# Side-chain swaps in a minibinder for a luciferase-like monooxygenase

The target is a luciferase-like monooxygenase family protein from Actinomycetes, possibly a single domain of it.

Target sequence: MGESKLNRYGVWKGGPVTPEQARTIEDLGYGSVWVGGVFTADLAYVEPLLAVTENLTVASGIVNIWTSPVDEIAAAFHRIEAAYPGRFLLGVGAGHPEASAEYRKPYDALVEYLDGLDAAGVPKERRVLAALGPRC

Starting binder sequence: MPYIHLVKKADGDEPEVIITDDPNAIAQLFPSKKEDGERQVIPLPAEEDEDGEITIKYKDKEVKAKNDKEDEKKTLKALLEALKELIKQ

All structures and binding outcomes here are computed, and none has been checked by experiment.

1. What does Ile19Val do in the binder's second strand? Prediction: the variant is expected to be a stronger binder and becomes the parent sequence. Valine keeps the backbone hydrogen bonds to target Gly10 and Trp12 but gives up isoleucine's contacts with target Val11 and Tyr30. Both side chains suit a strand, and the smaller may simply fit better.

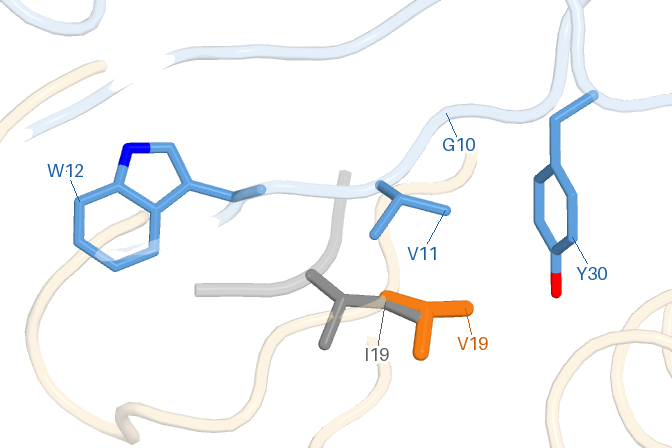
Ile19Val beside target Gly10, Val11, Trp12 and Tyr30, with the old side chain gray, the new one orange and target residues blue. Only one of the repeated predictions is pictured each time, with dashes for its possible hydrogen bonds; the description keeps to bonds found in a majority of the models.

2. How does Leu29Ala fare in the loop after that strand? Prediction: it ranks lower. Leucine lies against target Trp12, Trp34 and Ile62, whereas alanine finds no lasting contact and the binder shifts. A methyl group is probably too small to cover this hydrophobic patch.

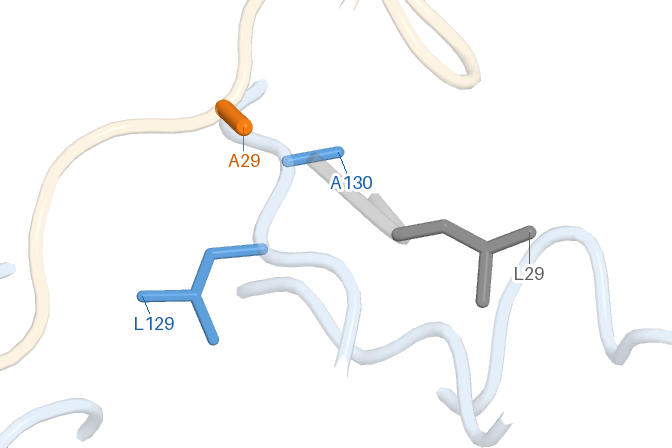
Leu29Ala near target Leu129 and Ala130, with the old binder overlaid on the new pose.

3. What comes of Val17Gly/Thr20Ile/Leu80Gln/Ile87Arg? Prediction: a far weaker binder is expected, and the model cannot place it reliably. In the parent, strand residues Val17 and Thr20 touch target Tyr9 and Trp12 respectively. On the helix, Leu80 meets target Tyr9, Gly29 and Tyr30, while Ile87 grazes Tyr9. Glycine may loosen the strand and glutamine may spoil the hydrophobic contact, but their effects cannot be separated.

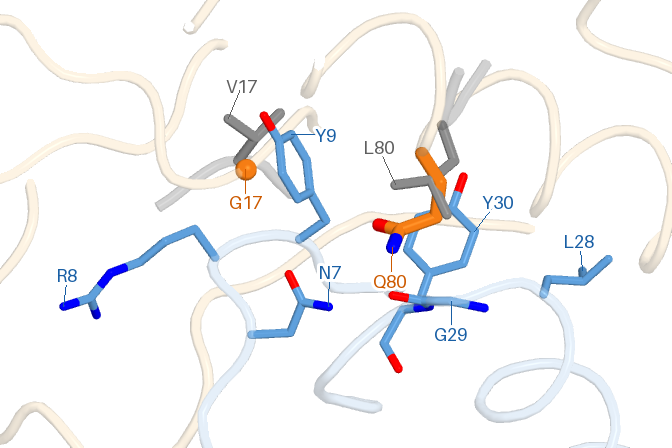
Leu80Gln and Val17Gly overlaid on the parent's pose, near target Arg8, Tyr9 and Tyr30.

4. What happens with Ile26Phe in the loop? Prediction: the ranking is essentially unchanged, and the parent stays. Isoleucine only brushes target Trp12, while phenylalanine rests against both Trp12 and Trp34. The binder shifts and its Leu29 leaves target Ile62, so gains and losses may cancel.

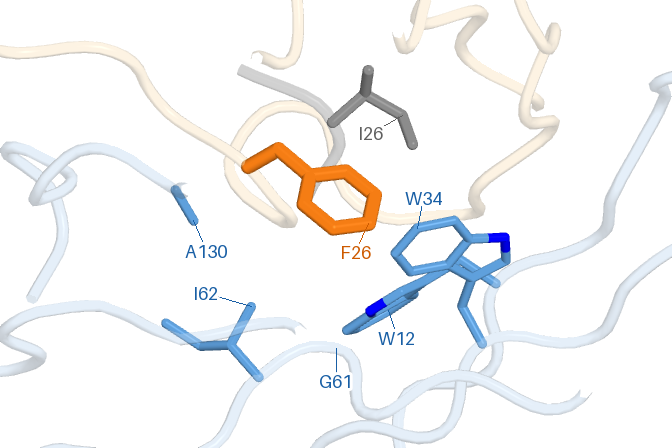
Ile26Phe with target Trp12, Trp34, Ile62 and Ala130.

5. And Ile26Phe/Arg39Tyr/Asp51Asn/Ile87Met? Prediction: this variant ranks far higher and is the new parent sequence. In a shifted pose, Phe26 again meets the target's two tryptophans. Loop residue Tyr39 reaches target Val128, where arginine had no stable contact. Loop position 51 stays off the interface, and Met87 on the helix only skims target Arg8 and Tyr9. Ile26Phe was neutral alone, so the gain seems to need at least one of its companions.

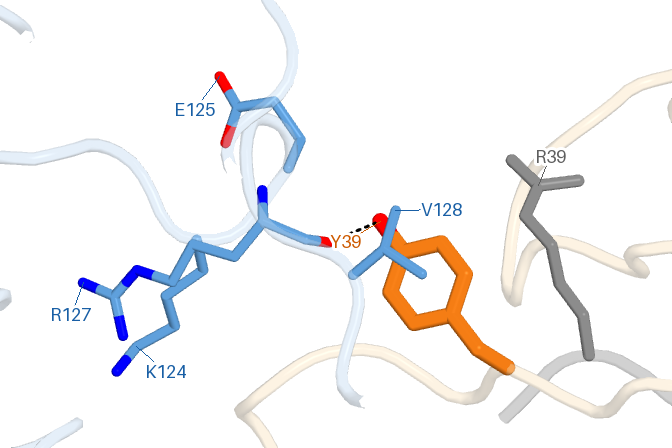
Arg39Tyr with target Lys124, Glu125, Arg127 and Val128.

6. Where does Val17Thr/Gln28Lys/Phe30Met/Met87Thr land? Prediction: far below the parent. Thr17 keeps the strand's backbone bonds to target Arg8 and Gly10 but loses valine's contact with Tyr9. In the binder's loop, Met30 loosens phenylalanine's hold on target Ala131, and Lys28 touches that region as lightly as glutamine did. Thr87 adds a hydrogen bond to target Tyr9, apparently too little to offset the lost hydrophobic contact.

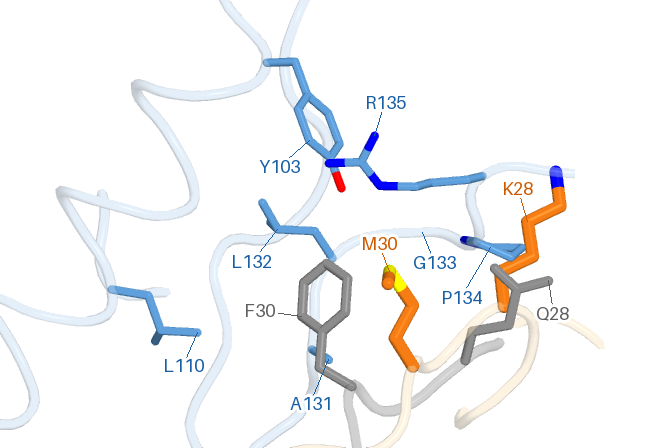
Phe30Met and Gln28Lys near target Ala131, Leu132, Gly133 and Pro134.

7. What is the effect of Glu16Tyr/Val17Lys/Thr20Gln/Leu76Glu? Prediction: binding is expected to be much weaker, with no dependable placement. The parent's strand uses Glu16 to hydrogen-bond with target Ser32, Val17 to touch Tyr9 and Thr20 to bond with the Trp12 backbone. Helix residue Leu76 lies against target Leu28 and Tyr30. Putting charges at hydrophobic positions 17 and 76 is a plausible cause.

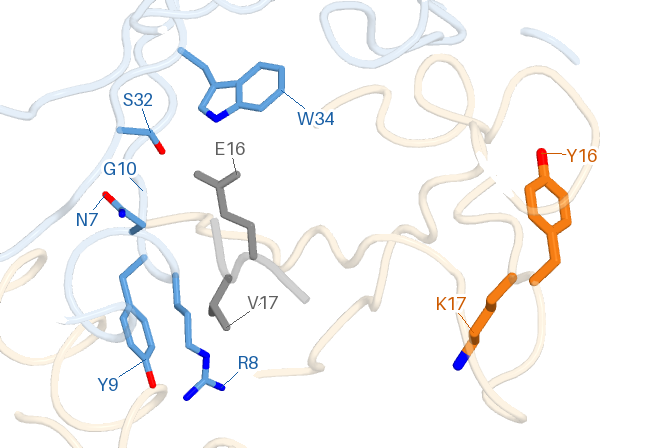
Glu16Tyr and Val17Lys overlaid on the parent's pose, near target Arg8, Tyr9, Ser32 and Trp34.

8. How does the helix respond to Leu80Tyr? Prediction: the variant ranks lower. Tyrosine retains leucine's contacts with target Tyr9, Gly29 and Tyr30 and adds hydrogen bonds, including to Asn7 and the Gly29 backbone. Binder Thr20 loses its bond to target Trp12, but the contacts do not clearly explain the drop.

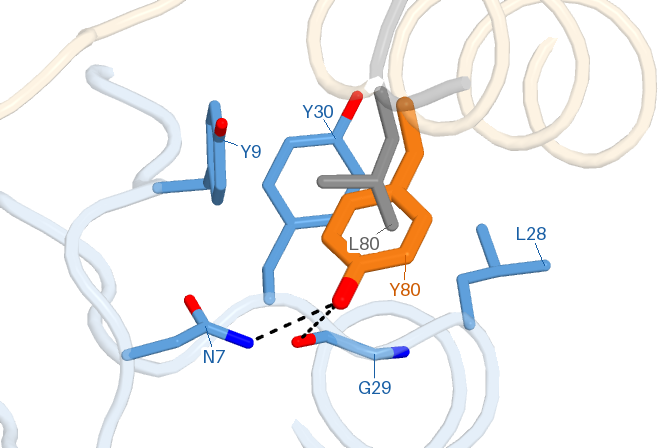
Leu80Tyr with target Asn7, Tyr9, Gly29 and Tyr30.

9. What about Glu35Gln/Leu83Val? Prediction: this is expected to be a much weaker binder. Loop position 35 has no lasting target contact either way, and Val83, like leucine, touches target Tyr9. The contacts leave the loss unexplained, although valine is generally less comfortable in a helix.

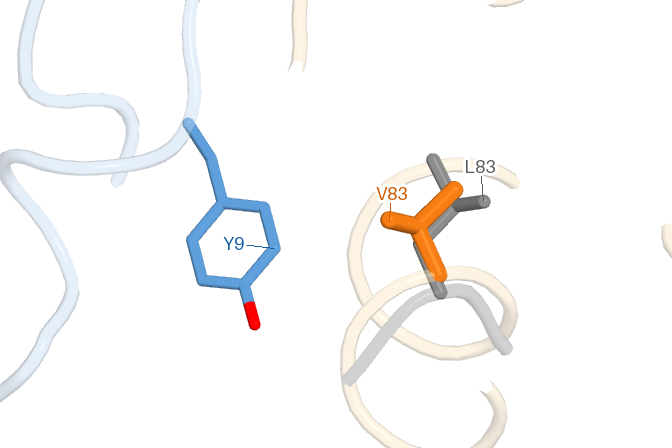
Leu83Val beside target Tyr9.

10. How does Pro15Glu/Ile18Val/Phe30Trp/Leu80Met compare? Prediction: it ranks below the parent. On the strand, Glu15 remains at the fringe near target Arg8, and Val18 keeps isoleucine's partners, including Trp12 and Trp34. Met80 likewise keeps leucine's. The bulkier Trp30 trades target Ala131 for Leu132 and Gly133, but no one swap can be blamed.

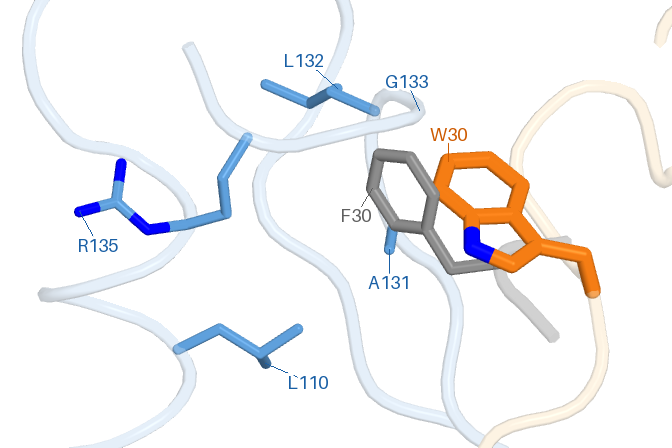
Phe30Trp with target Ala131, Leu132, Gly133 and Arg135.

11. What does Phe30Met/Leu80Tyr give? Prediction: it ranks about level with the parent, which is kept. Met30 only grazes target Ala131 and its neighbors, while Tyr80 again bonds to the target Gly29 backbone. Since Leu80Tyr alone ranked lower, Met30 appears to compensate, perhaps through a new bond from binder Asp21 to the backbone of target Gly14.

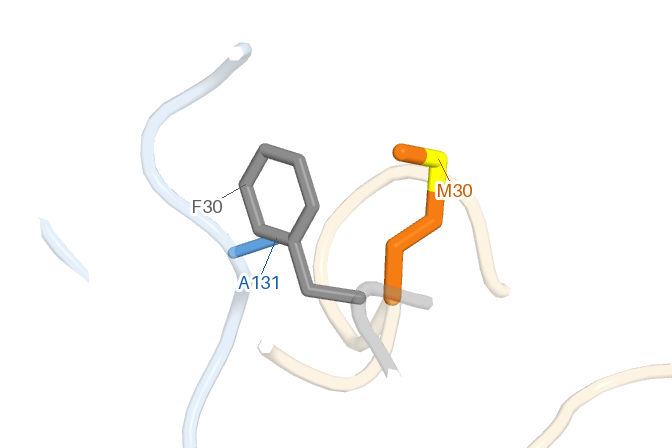
Phe30Met near target Ala131, with the old binder overlaid on the new pose.

12. What follows from Glu14Gln/Leu76Ala? Prediction: weaker binding is expected. Neutralizing loop residue Glu14 removes its salt bridge with target Arg8. On the helix, alanine still touches target Tyr30 but no longer reaches Leu28. Either loss could matter.

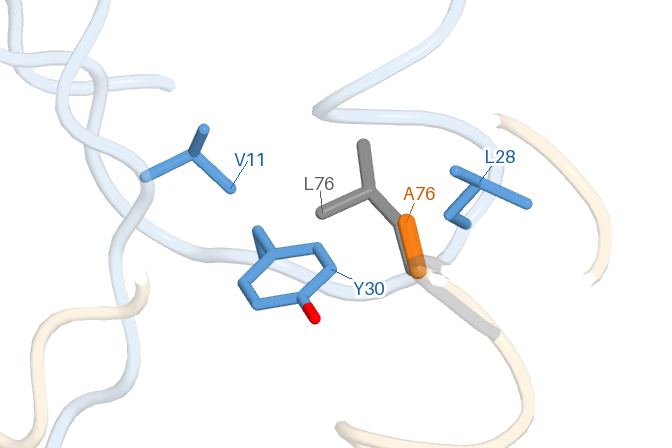
Leu76Ala with target Val11, Leu28 and Tyr30.

13. How does Leu79Trp/Leu83Lys play out on the helix? Prediction: the variant ranks far lower and has no trustworthy docked position. In the parent, Leu79 brushes target Tyr30 and Leu83 sits against Tyr9. Tryptophan may crowd this face, and lysine brings a charge to a hydrophobic contact.

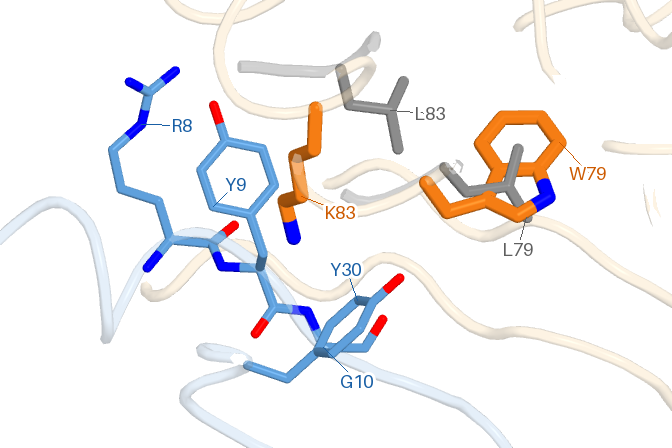
Leu83Lys and Leu79Trp overlaid on the parent's pose, near target Tyr9 and Tyr30.

14. What does Val17Ala do by itself? Prediction: a weaker binder is expected. The strand's backbone bonds to target Arg8 and Gly10 survive, but the side-chain contact with Tyr9 disappears. This isolated swap suggests that valine's branched hydrophobic side chain contributes beyond the backbone pairing.

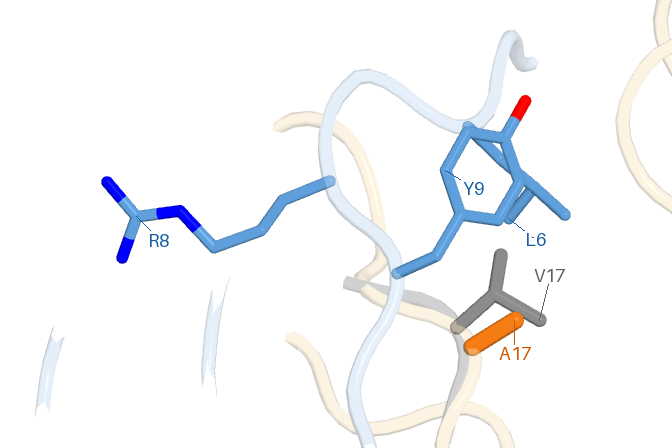
Val17Ala with target Leu6, Arg8 and Tyr9.

15. Where does the loop pair Leu29Ala/Glu35Lys rank? Prediction: roughly level with the parent, which stays. Ala29 loses leucine's contact with target Ala130 as the binder shifts. Lys35, unlike glutamate, reaches the target, touching Leu114 and forming salt bridges with Asp115 and Asp118. These may repay the loss, though Leu29Ala was tested alone only on an earlier parent.

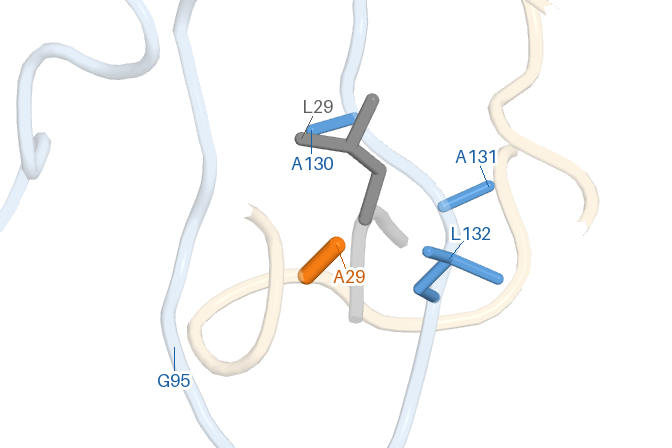
Leu29Ala near target Gly95, Ala130 and Ala131, with the old binder overlaid on the new pose.

16. What happens with Val19Ile on the current parent? Prediction: it ranks lower. Isoleucine regains contact with target Tyr30 and preserves the backbone pairing, while neighboring binder Thr20 loses its bond to target Trp12. As in the first variant, the smaller side chain is favored, possibly because it lets the strand sit closer.

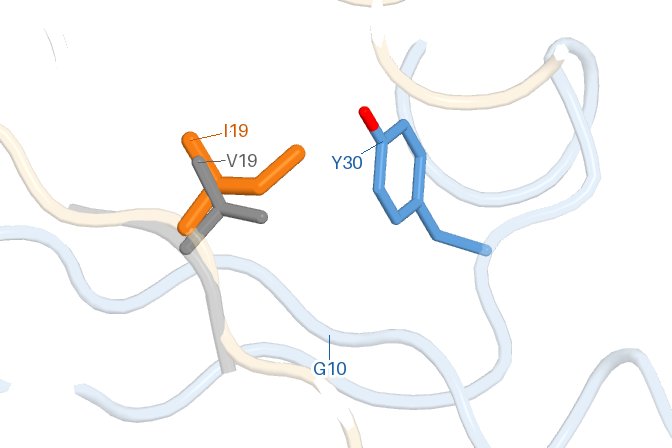
Val19Ile with target Gly10 and Tyr30.

17. How does Val17Gln/Phe30Asp fare? Prediction: far weaker binding is expected. The binder adopts a different pose, in which Gln17 loses even the backbone bonds to target Arg8 and Gly10, and Asp30 loses phenylalanine's contact with Ala131. Making both hydrophobic positions polar probably removes what holds the original arrangement.

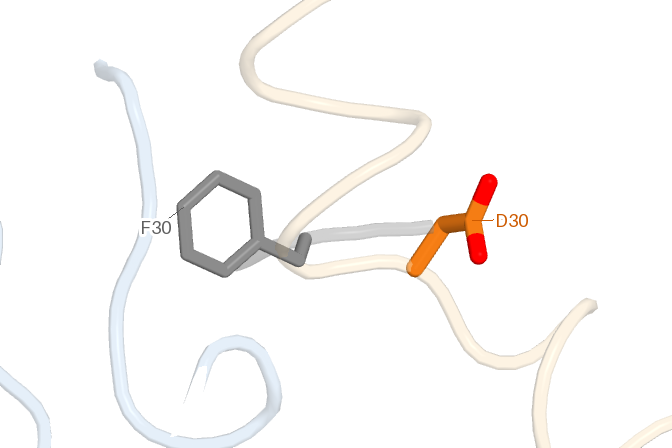
Phe30Asp with the old binder overlaid on the new pose and no target residue close enough to draw.

18. What comes of Asp22Tyr/Leu76Lys/Leu83Met/Met87Ile? Prediction: it ranks much lower, and its position on the target is uncertain. In the parent, loop residue Asp22 touches target Trp12, while helix residues 76, 83 and 87 lie along target Leu28, Tyr30 and Tyr9. The charge at 76 is a suspect, as in variant 7, but is never tested alone.

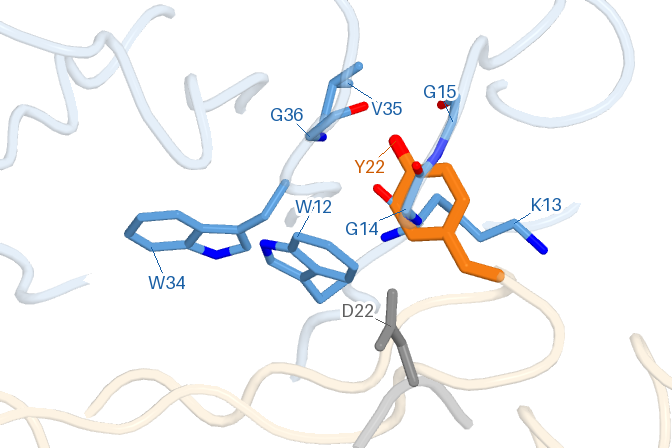
Asp22Tyr overlaid on the parent's pose, near target Trp12, Lys13 and Trp34.

19. What does Pro15Lys/Lys34Val do? Prediction: the variant is expected to be a far stronger binder and becomes the parent sequence. Pro15 only grazed target Arg8. Lys15 pairs its backbone with target Asn7, touches Leu89 and bonds to the Glu125 backbone, despite the like charge of nearby Arg8. Proline lacks a backbone NH, so replacing it may extend the strand pairing. In the loop, Val34 settles against target Leu129, where lysine merely brushed Tyr107. The pose shifts, and neither swap can take sole credit.

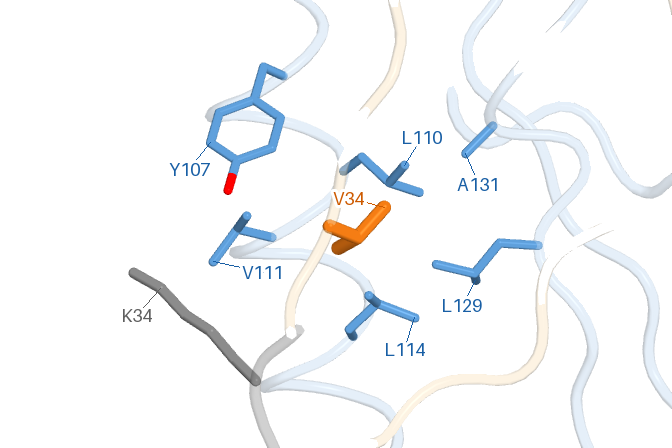
Lys34Val near target Tyr107, Leu110, Leu114 and Leu129, with the old binder overlaid on the new pose.

The best design overall is variant 19. It carries Pro15Lys/Ile19Val/Ile26Phe/Lys34Val/Arg39Tyr/Asp51Asn/Ile87Met, ranks far above the start and has a confidently predicted interface.

Final binder sequence: MPYIHLVKKADGDEKEVIVTDDPNAFAQLFPSKVEDGEYQVIPLPAEEDENGEITIKYKDKEVKAKNDKEDEKKTLKALLEALKELMKQ

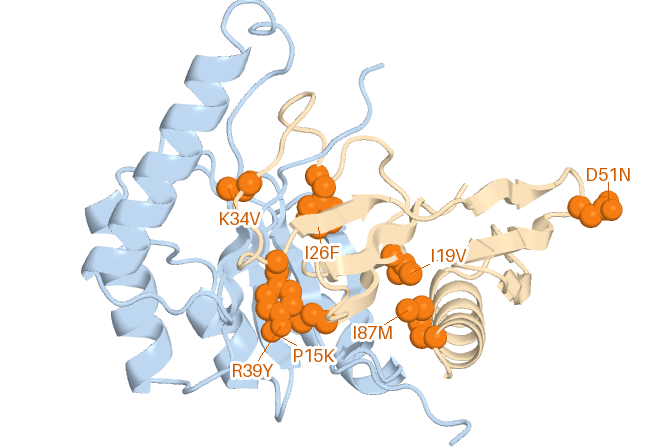
The final complex, with the target pale blue, the binder pale orange and side chains that differ from the start as orange spheres.

For this target, the predictions favor a binder strand, positions 15 to 20, that pairs with the target backbone from Asn7 to Trp12. Valine is preferred over alanine at 17 and over isoleucine at 19. Binder Glu16 forms a salt bridge with target Arg8, and Ile18 and Phe26 cover target Trp12 and Trp34.

They also favor leucines at helix positions 76, 80 and 83, facing target Tyr9, Leu28 and Tyr30. The best design adds a further anchor around target Val128 and Leu129, with hydrophobic Val34, aromatic Tyr39 and backbone pairing from Tyr39 and Val41. Lys15, Val34 and Tyr39 are supported only as parts of combinations.

The predictions argue against polar or charged side chains at binder positions 17, 76, 80 and 83, though mostly through combined swaps, and against shrinking Leu29 without compensation. Extra contacts alone are a poor guide, since Tyr80 and Ile19 each add some and still rank lower.